Scientist: The target is a DivIVA domain-containing protein from Nonomuraea: MRSGYDPAEVDALIGRIESTLGRGMPTVEPVTADDVRRATFRAKRGGYVETAVDFALEAFVVALETQAKRPVRLAMAEPTGEMLREEWFETQAARVERVAFRPGRMGTGYNEDEIDAFLDRIVATLRGTTDFPVTAKEVRAAKFSTVLFRSGYLIADVDSFLAGIADVLEQRR

The starting minibinder is: NNLPERLLSLLETIIEQFFSPDSKEYKRTMKRLDRARKALKSGDEREFERNFKKFVKALIRDLREKMKEEQ

Predicted starting complex, target first:
Amino acid sequence: MRSGYDPAEVDALIGRIESTLGRGMPTVEPVTADDVRRATFRAKRGGYVETAVDFALEAFVVALETQAKRPVRLAMAEPTGEMLREEWFETQAARVERVAFRPGRMGTGYNEDEIDAFLDRIVATLRGTTDFPVTAKEVRAAKFSTVLFRSGYLIADVDSFLAGIADVLEQRR
Amino acid sequence: NNLPERLLSLLETIIEQFFSPDSKEYKRTMKRLDRARKALKSGDEREFERNFKKFVKALIRDLREKMKEEQ
């Protein structure tokens, strides 16, 4: 049985990478590309094949670098402590206020007024300034008019953004 | 947890996160991922290693090109 990387140590790092890239429950302790580069593992009989692990980690390093250069994802790690939650929800509200969607293709796109009004309701919900908050279920079920002969918001951009908002709203409950 | 399957699943998540399903990058990296999965299921370690290396190298190239476009 050949020596390889300690499975427990590799699994722990992979779990942190999964959380950082958004595949599982978010964590407040994200891993950076540099953390992955500096990672070392003890040798263990019957451990993971080193070359396969090393190749995968190189891809994860590049993915983490690419993610770090993008705007902060709307669905962030679950906050710890009540103050972090309040700040996190306010950060999400500010993001919704500042969101910009690409214009839709000629003749198609969501009605901008309907989207803007819905986003205003979401902001009020995240800030706790409405008696009629929007739920995750409501966001997922929302339907909007399309425009045929004028510019609207690109449907794919809106749908993707709202899917992330639904996840944020589930965390408020 | 089977590490090779876990690594492939995480790399698939990366493809989904960074590339549109309509893009040529998505289509070709998913084909390479599928080849690596087939080799893994067949139990042929040499075939898996070969396909996994090709897949990872191509994915890294595509991710780096994506990062340059977003600069």

Colleague: Every structure and binding effect we discuss is computed rather than measured.

Scientist: In the first trial, how does predicted affinity change with binder substitutions I14S, F52K and K53E?

Colleague: It falls sharply. Originally, Ile14 rests against target Leu21, Phe60 and Ala63, Phe52 against target Ala52 and Ala56, and Lys53 against target Phe55. The variant has no reliable pose. Polar replacements plausibly suit this hydrophobic surface poorly, though their effects are inseparable.

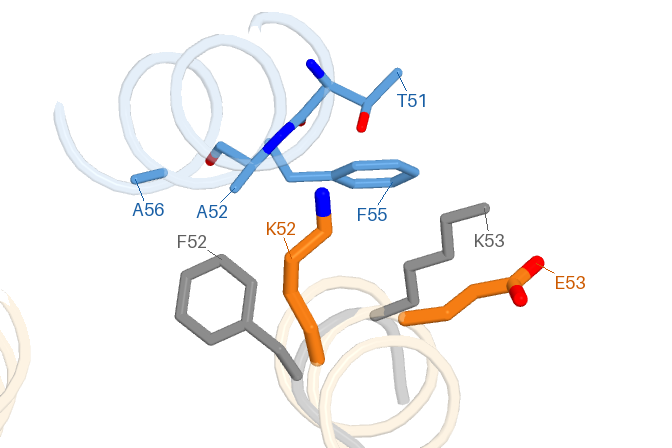
F52K and K53E overlaid on the earlier pose near target Ala52, Phe55 and Ala56, with old side chains gray, new ones orange and target residues blue. Throughout, dashed lines are the polar contacts of just the one model drawn; the discussion ignores those that don't recur across predictions.

Scientist: Could E49H with K57F boost binding?

Colleague: No, predicted binding weakens. His49 meets target Val49, whereas Glu49 only grazed target Thr51, and Phe57 lies against target Phe55 as lysine did. These contacts don't explain the decline.

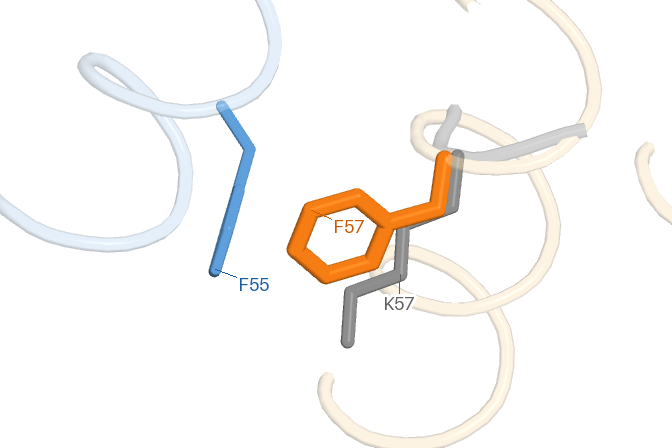
K57F beside target Phe55.

Scientist: Would L10R with R64W leave binding unaffected?

Colleague: No, predicted binding drops steeply. Leu10 originally nestles against target Ile17, Glu18 and Phe60, and Arg64 against target Val62. The variant cannot be placed with confidence. Burying a charge at position 10 may be costly, but the tryptophan could also contribute.

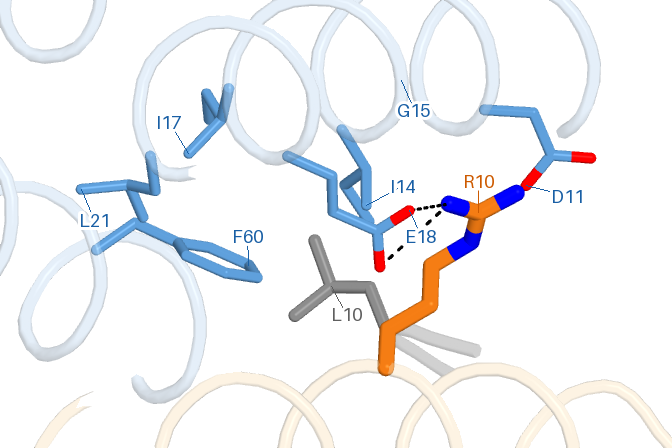
L10R among target Ile17, Glu18 and Phe60.

Scientist: I need something at least as good as the incumbent, still the starting design. Do F18L, E49P and V56H clear that bar?

Colleague: No, predicted binding falls far short. Phe18 originally spans target Ala63, Thr66, Gln67 and Arg70, and Val56 meets target Phe55. No dependable pose emerges now. Lost packing could be responsible, as could proline disturbing the binder's third helix.

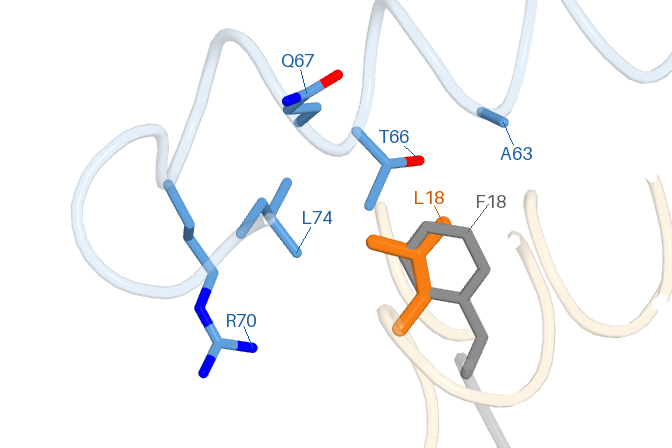
F18L near target Ala63, Thr66, Gln67 and Arg70.

Scientist: Describe the effect of I60H, K66Y and M67A.

Colleague: Predicted affinity falls. His60 keeps isoleucine's contacts with target Glu58 and Val62 but loses Ala59. Tyr66 reaches target Thr66, Ala67 gives up methionine's contact with target Lys69, and binder Lys57 leaves target Phe55. The lost packing may outweigh the gain.

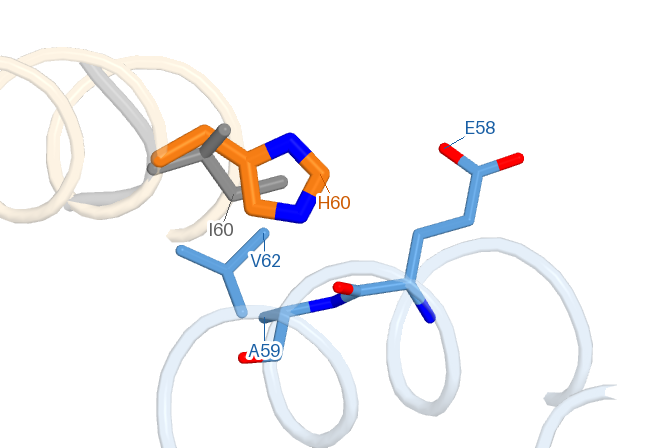
I60H overlaid near target Glu58, Ala59 and Val62.

Scientist: Could F52Y with E70M strengthen binding?

Colleague: No, predicted binding stays about level, so neither is kept. Tyr52 hydrogen-bonds to the backbone of target Ala52 but loses Ala56. Met70 trades a salt bridge with target Arg70 for packing against it and Lys69. These exchanges may cancel.

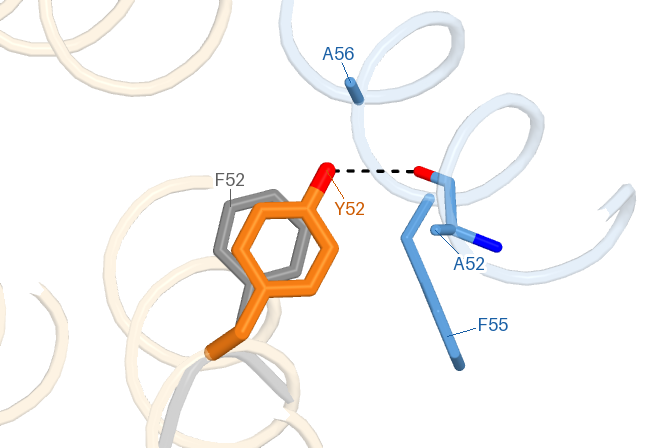
F52Y overlaid near target Ala52, Phe55 and Ala56.

Scientist: Is it true that T13D with E70K makes no difference?

Colleague: No, modelled binding drops. Asp13 loses threonine's hydrogen bond and packing with target Arg23. Lys70 forfeits the salt bridge to target Arg70, which may now repel it. Binder Leu7 and Gln17 also lose target Ile14 and Gln67, respectively.

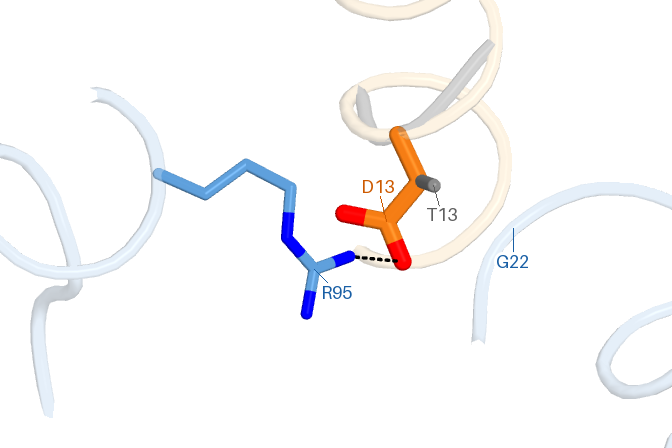
T13D overlaid near target Gly22 and Arg95.

Scientist: Does a variant with Q17N, K66L and M67Q at least match the incumbent?

Colleague: Yes, it surpasses it in predicted affinity and becomes the incumbent. The shorter Asn17 exchanges a hydrogen bond to target Gln67 for one to target Leu21's backbone, while its own backbone bonds to target Arg70. Binder Gln67 replaces methionine's packing against target Lys69 with hydrogen bonds to Glu65 and Thr66. Leu66 only brushes target Thr66, and binder Phe52 loosens from target Ala56. The new hydrogen bonds plausibly help, but no substitution is isolated.

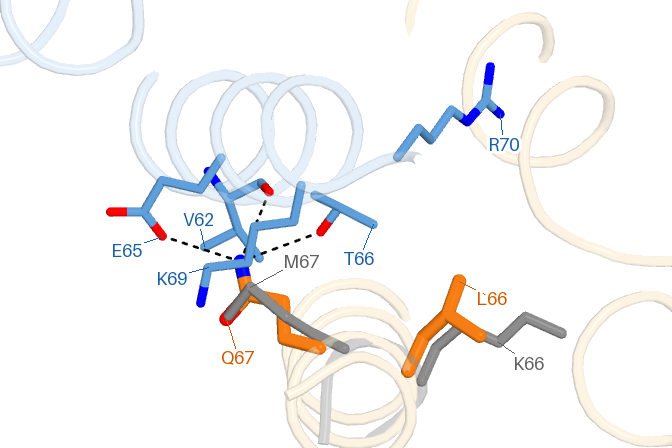
M67Q and K66L near target Glu65, Thr66 and Lys69.

Scientist: What does F18M do?

Colleague: Predicted affinity falls. Phenylalanine covers target Ala63, Thr66, Gln67 and Arg70, while methionine retains only Gln67. A broad, rigid ring seems to fit the end of this target helix better than a flexible chain.

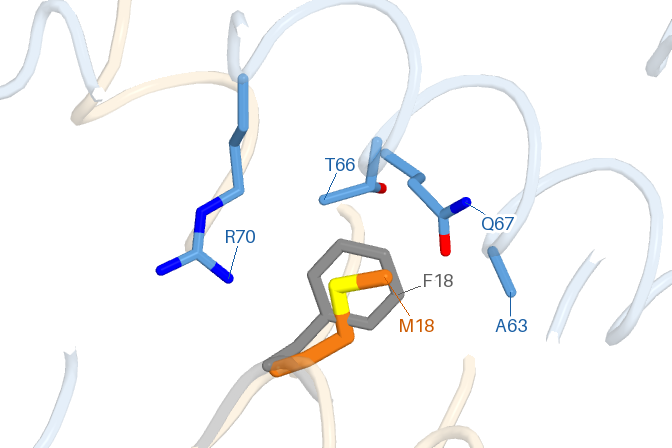
F18M overlaid near target Ala63, Thr66, Gln67 and Arg70.

Scientist: Could L10F improve binding?

Colleague: No, it is predicted to reduce it. Phe10 keeps leucine's partners and adds target Leu21, but binder Leu7 loses target Ile14. The larger ring may disturb neighbouring packing.

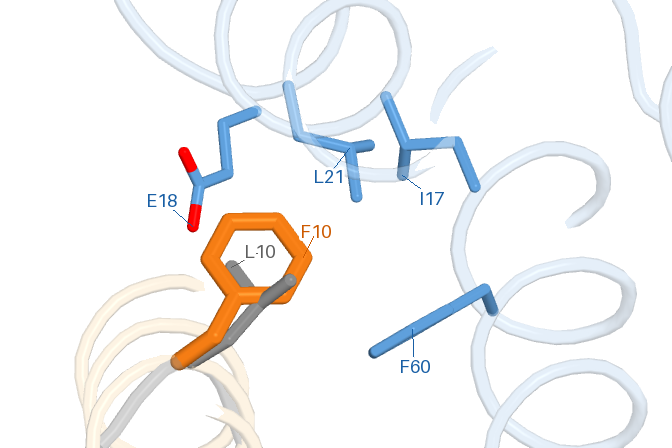
L10F overlaid among target Ile17, Glu18, Leu21 and Phe60.

Scientist: Would I60Y leave binding unchanged?

Colleague: No, predicted binding drops sharply. Ile60 sits against target Glu58 and Ala59; tyrosine exchanges Ala59 for Val62, while binder Leu10 gains target Leu21. Histidine also lost Ala59, suggesting that rings fit here less well than a compact, branched chain.

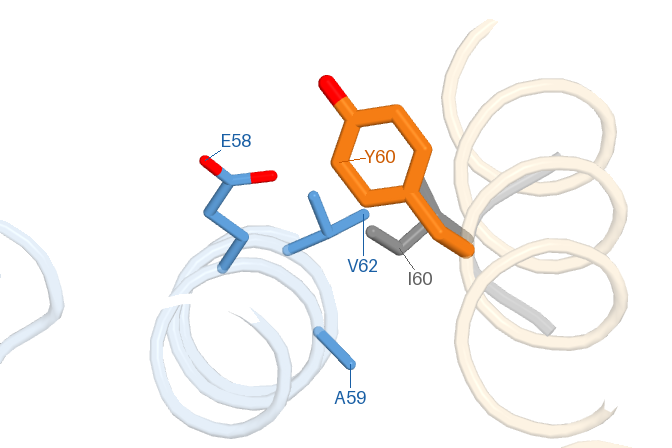
I60Y beside target Glu58, Ala59 and Val62.

Scientist: Do L11T, F18M and F52Y together measure up to the incumbent?

Colleague: No, they fall far short in the predictions. Thr11 scarcely reaches target Phe60, leucine's packing partner, Met18 loses target Arg70, and Tyr52 makes only glancing contacts. Binder Asn1 gains target Tyr48, but binder Leu7 loses target Ile14. F18M is unfavourable alone, and a small polar residue at 11 may compound that.

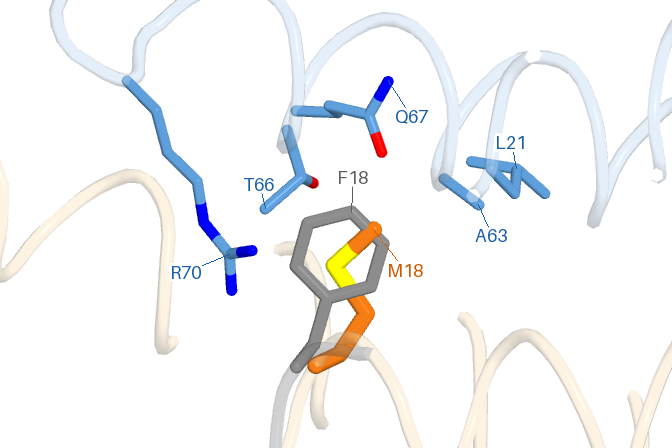
F18M overlaid beside target Ala63, Thr66, Gln67 and Arg70.

Scientist: How does affinity respond to P4F with E70M?

Colleague: Predicted affinity rises, and both join the incumbent. Phe4 lies against target Ala52, where proline had no stable contact. Met70 settles against target Thr66 and Arg70, which glutamate by now only skims. Either patch of added packing could explain the gain.

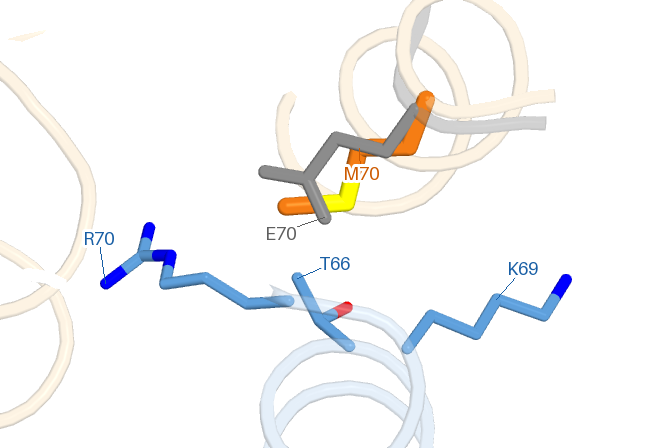
E70M near target Thr66, Lys69 and Arg70.

Scientist: Could L11M boost binding?

Colleague: Yes, predicted binding improves, and the substitution is kept. Met11 retains leucine's contact with target Phe60 and adds Ala56, although binder Phe18 loses target Ala63. The longer, flexible chain probably fills this hydrophobic space better.

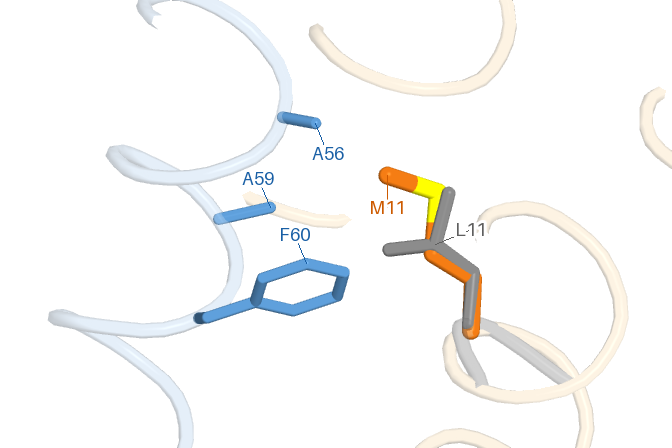
L11M overlaid near target Ala56, Ala59 and Phe60.

Scientist: Is binding unaffected by N17E?

Colleague: Essentially, yes, in the predictions, so Asn17 stays. Glu17 loses the hydrogen bond to target Leu21's backbone, but lies against target Arg23 and bonds through its own backbone to target Arg70, apparently an even trade.

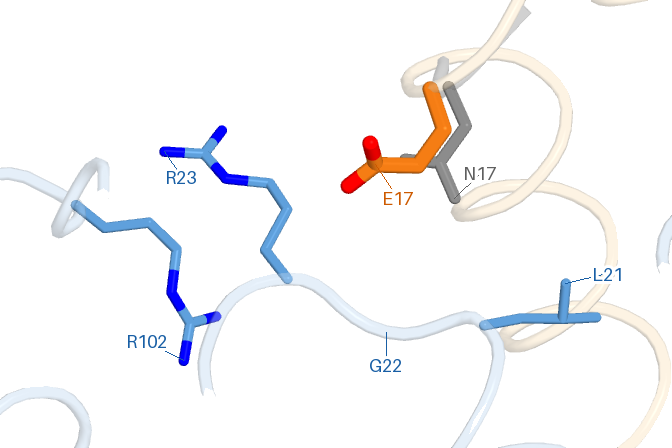
N17E near target Leu21, Gly22 and Arg23.

Scientist: Does F52Q with M70E clear the incumbent's bar?

Colleague: No, predicted binding falls far short. Gln52 hydrogen-bonds to target Ala52's backbone, and Glu70 regains the salt bridge to target Arg70 while losing Lys69. Binder Leu10 and Ile60 gain packing, but binder Lys57 loses target Phe55. The contacts hardly explain so large a drop. Phe52 only grazes the target, so perhaps its ring supports the binder's fold.

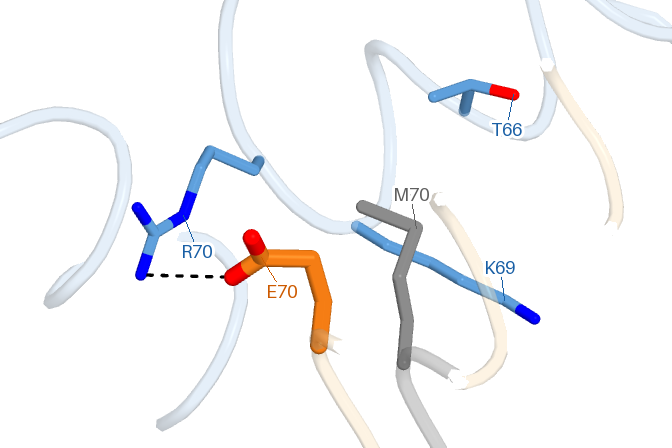
M70E near target Thr66, Lys69 and Arg70.

Scientist: Describe the change from E16L with Y26H.

Colleague: Predicted affinity holds steady, and the incumbent stays. Neither position makes lasting contact with the target before or after, which probably explains it.

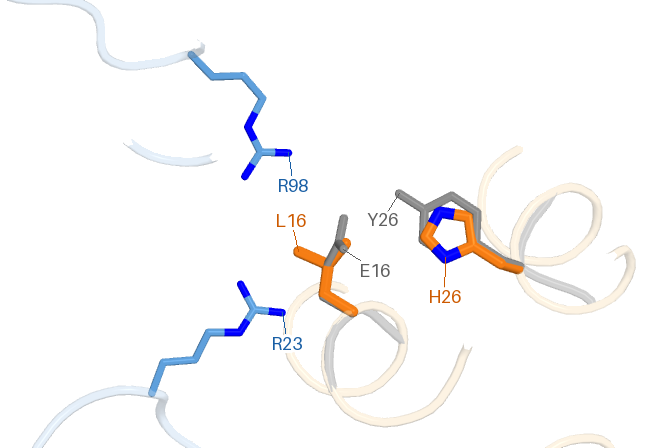
E16L and Y26H overlaid, with target Arg23 and Arg98.

Scientist: Which design is best overall?

Colleague: It carries P4F, L11M, Q17N, K66L, M67Q and E70M, with a confidently modelled interface and far better predicted binding than the start: NNLFERLLSLMETIIENFFSPDSKEYKRTMKRLDRARKALKSGDEREFERNFKKFVKALIRDLRELQKEMQ

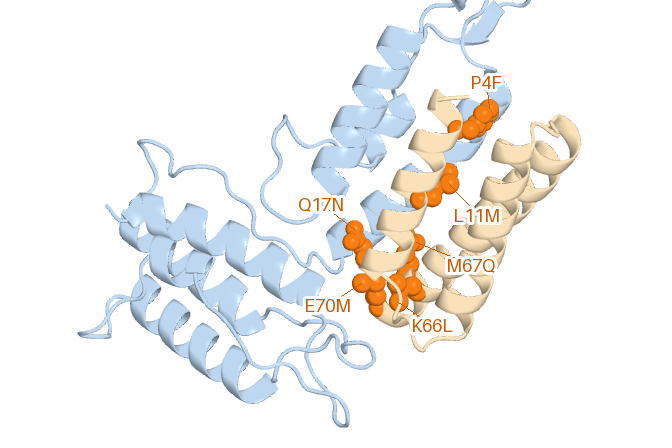
The final complex, with the target pale blue, the binder pale orange and side chains that differ from the start as orange spheres.

Scientist: What does this target want from a binder?

Colleague: The predictions favor a closely fitted hydrophobic face with polar edges. On the binder's first helix, Leu7, Leu10, Met11 and Ile14 surround target Phe60, while Arg6 forms salt bridges with target Asp11 and Glu18. On its third helix, Lys53, Val56 and Lys57 cover target Phe55. Single substitutions favor leucine over phenylalanine at 10, methionine over leucine at 11, phenylalanine over methionine at 18, and isoleucine over tyrosine at 60.

Grouped substitutions suggest, less firmly, aromatic rings at binder positions 4 and 52, hydrogen-bonding side chains at 17 and 67, and nonpolar ones at 66 and 70. The predictions argue against rings at 10 or 60, charged or small polar residues within the hydrophobic face, and assuming that an extra contact means tighter binding.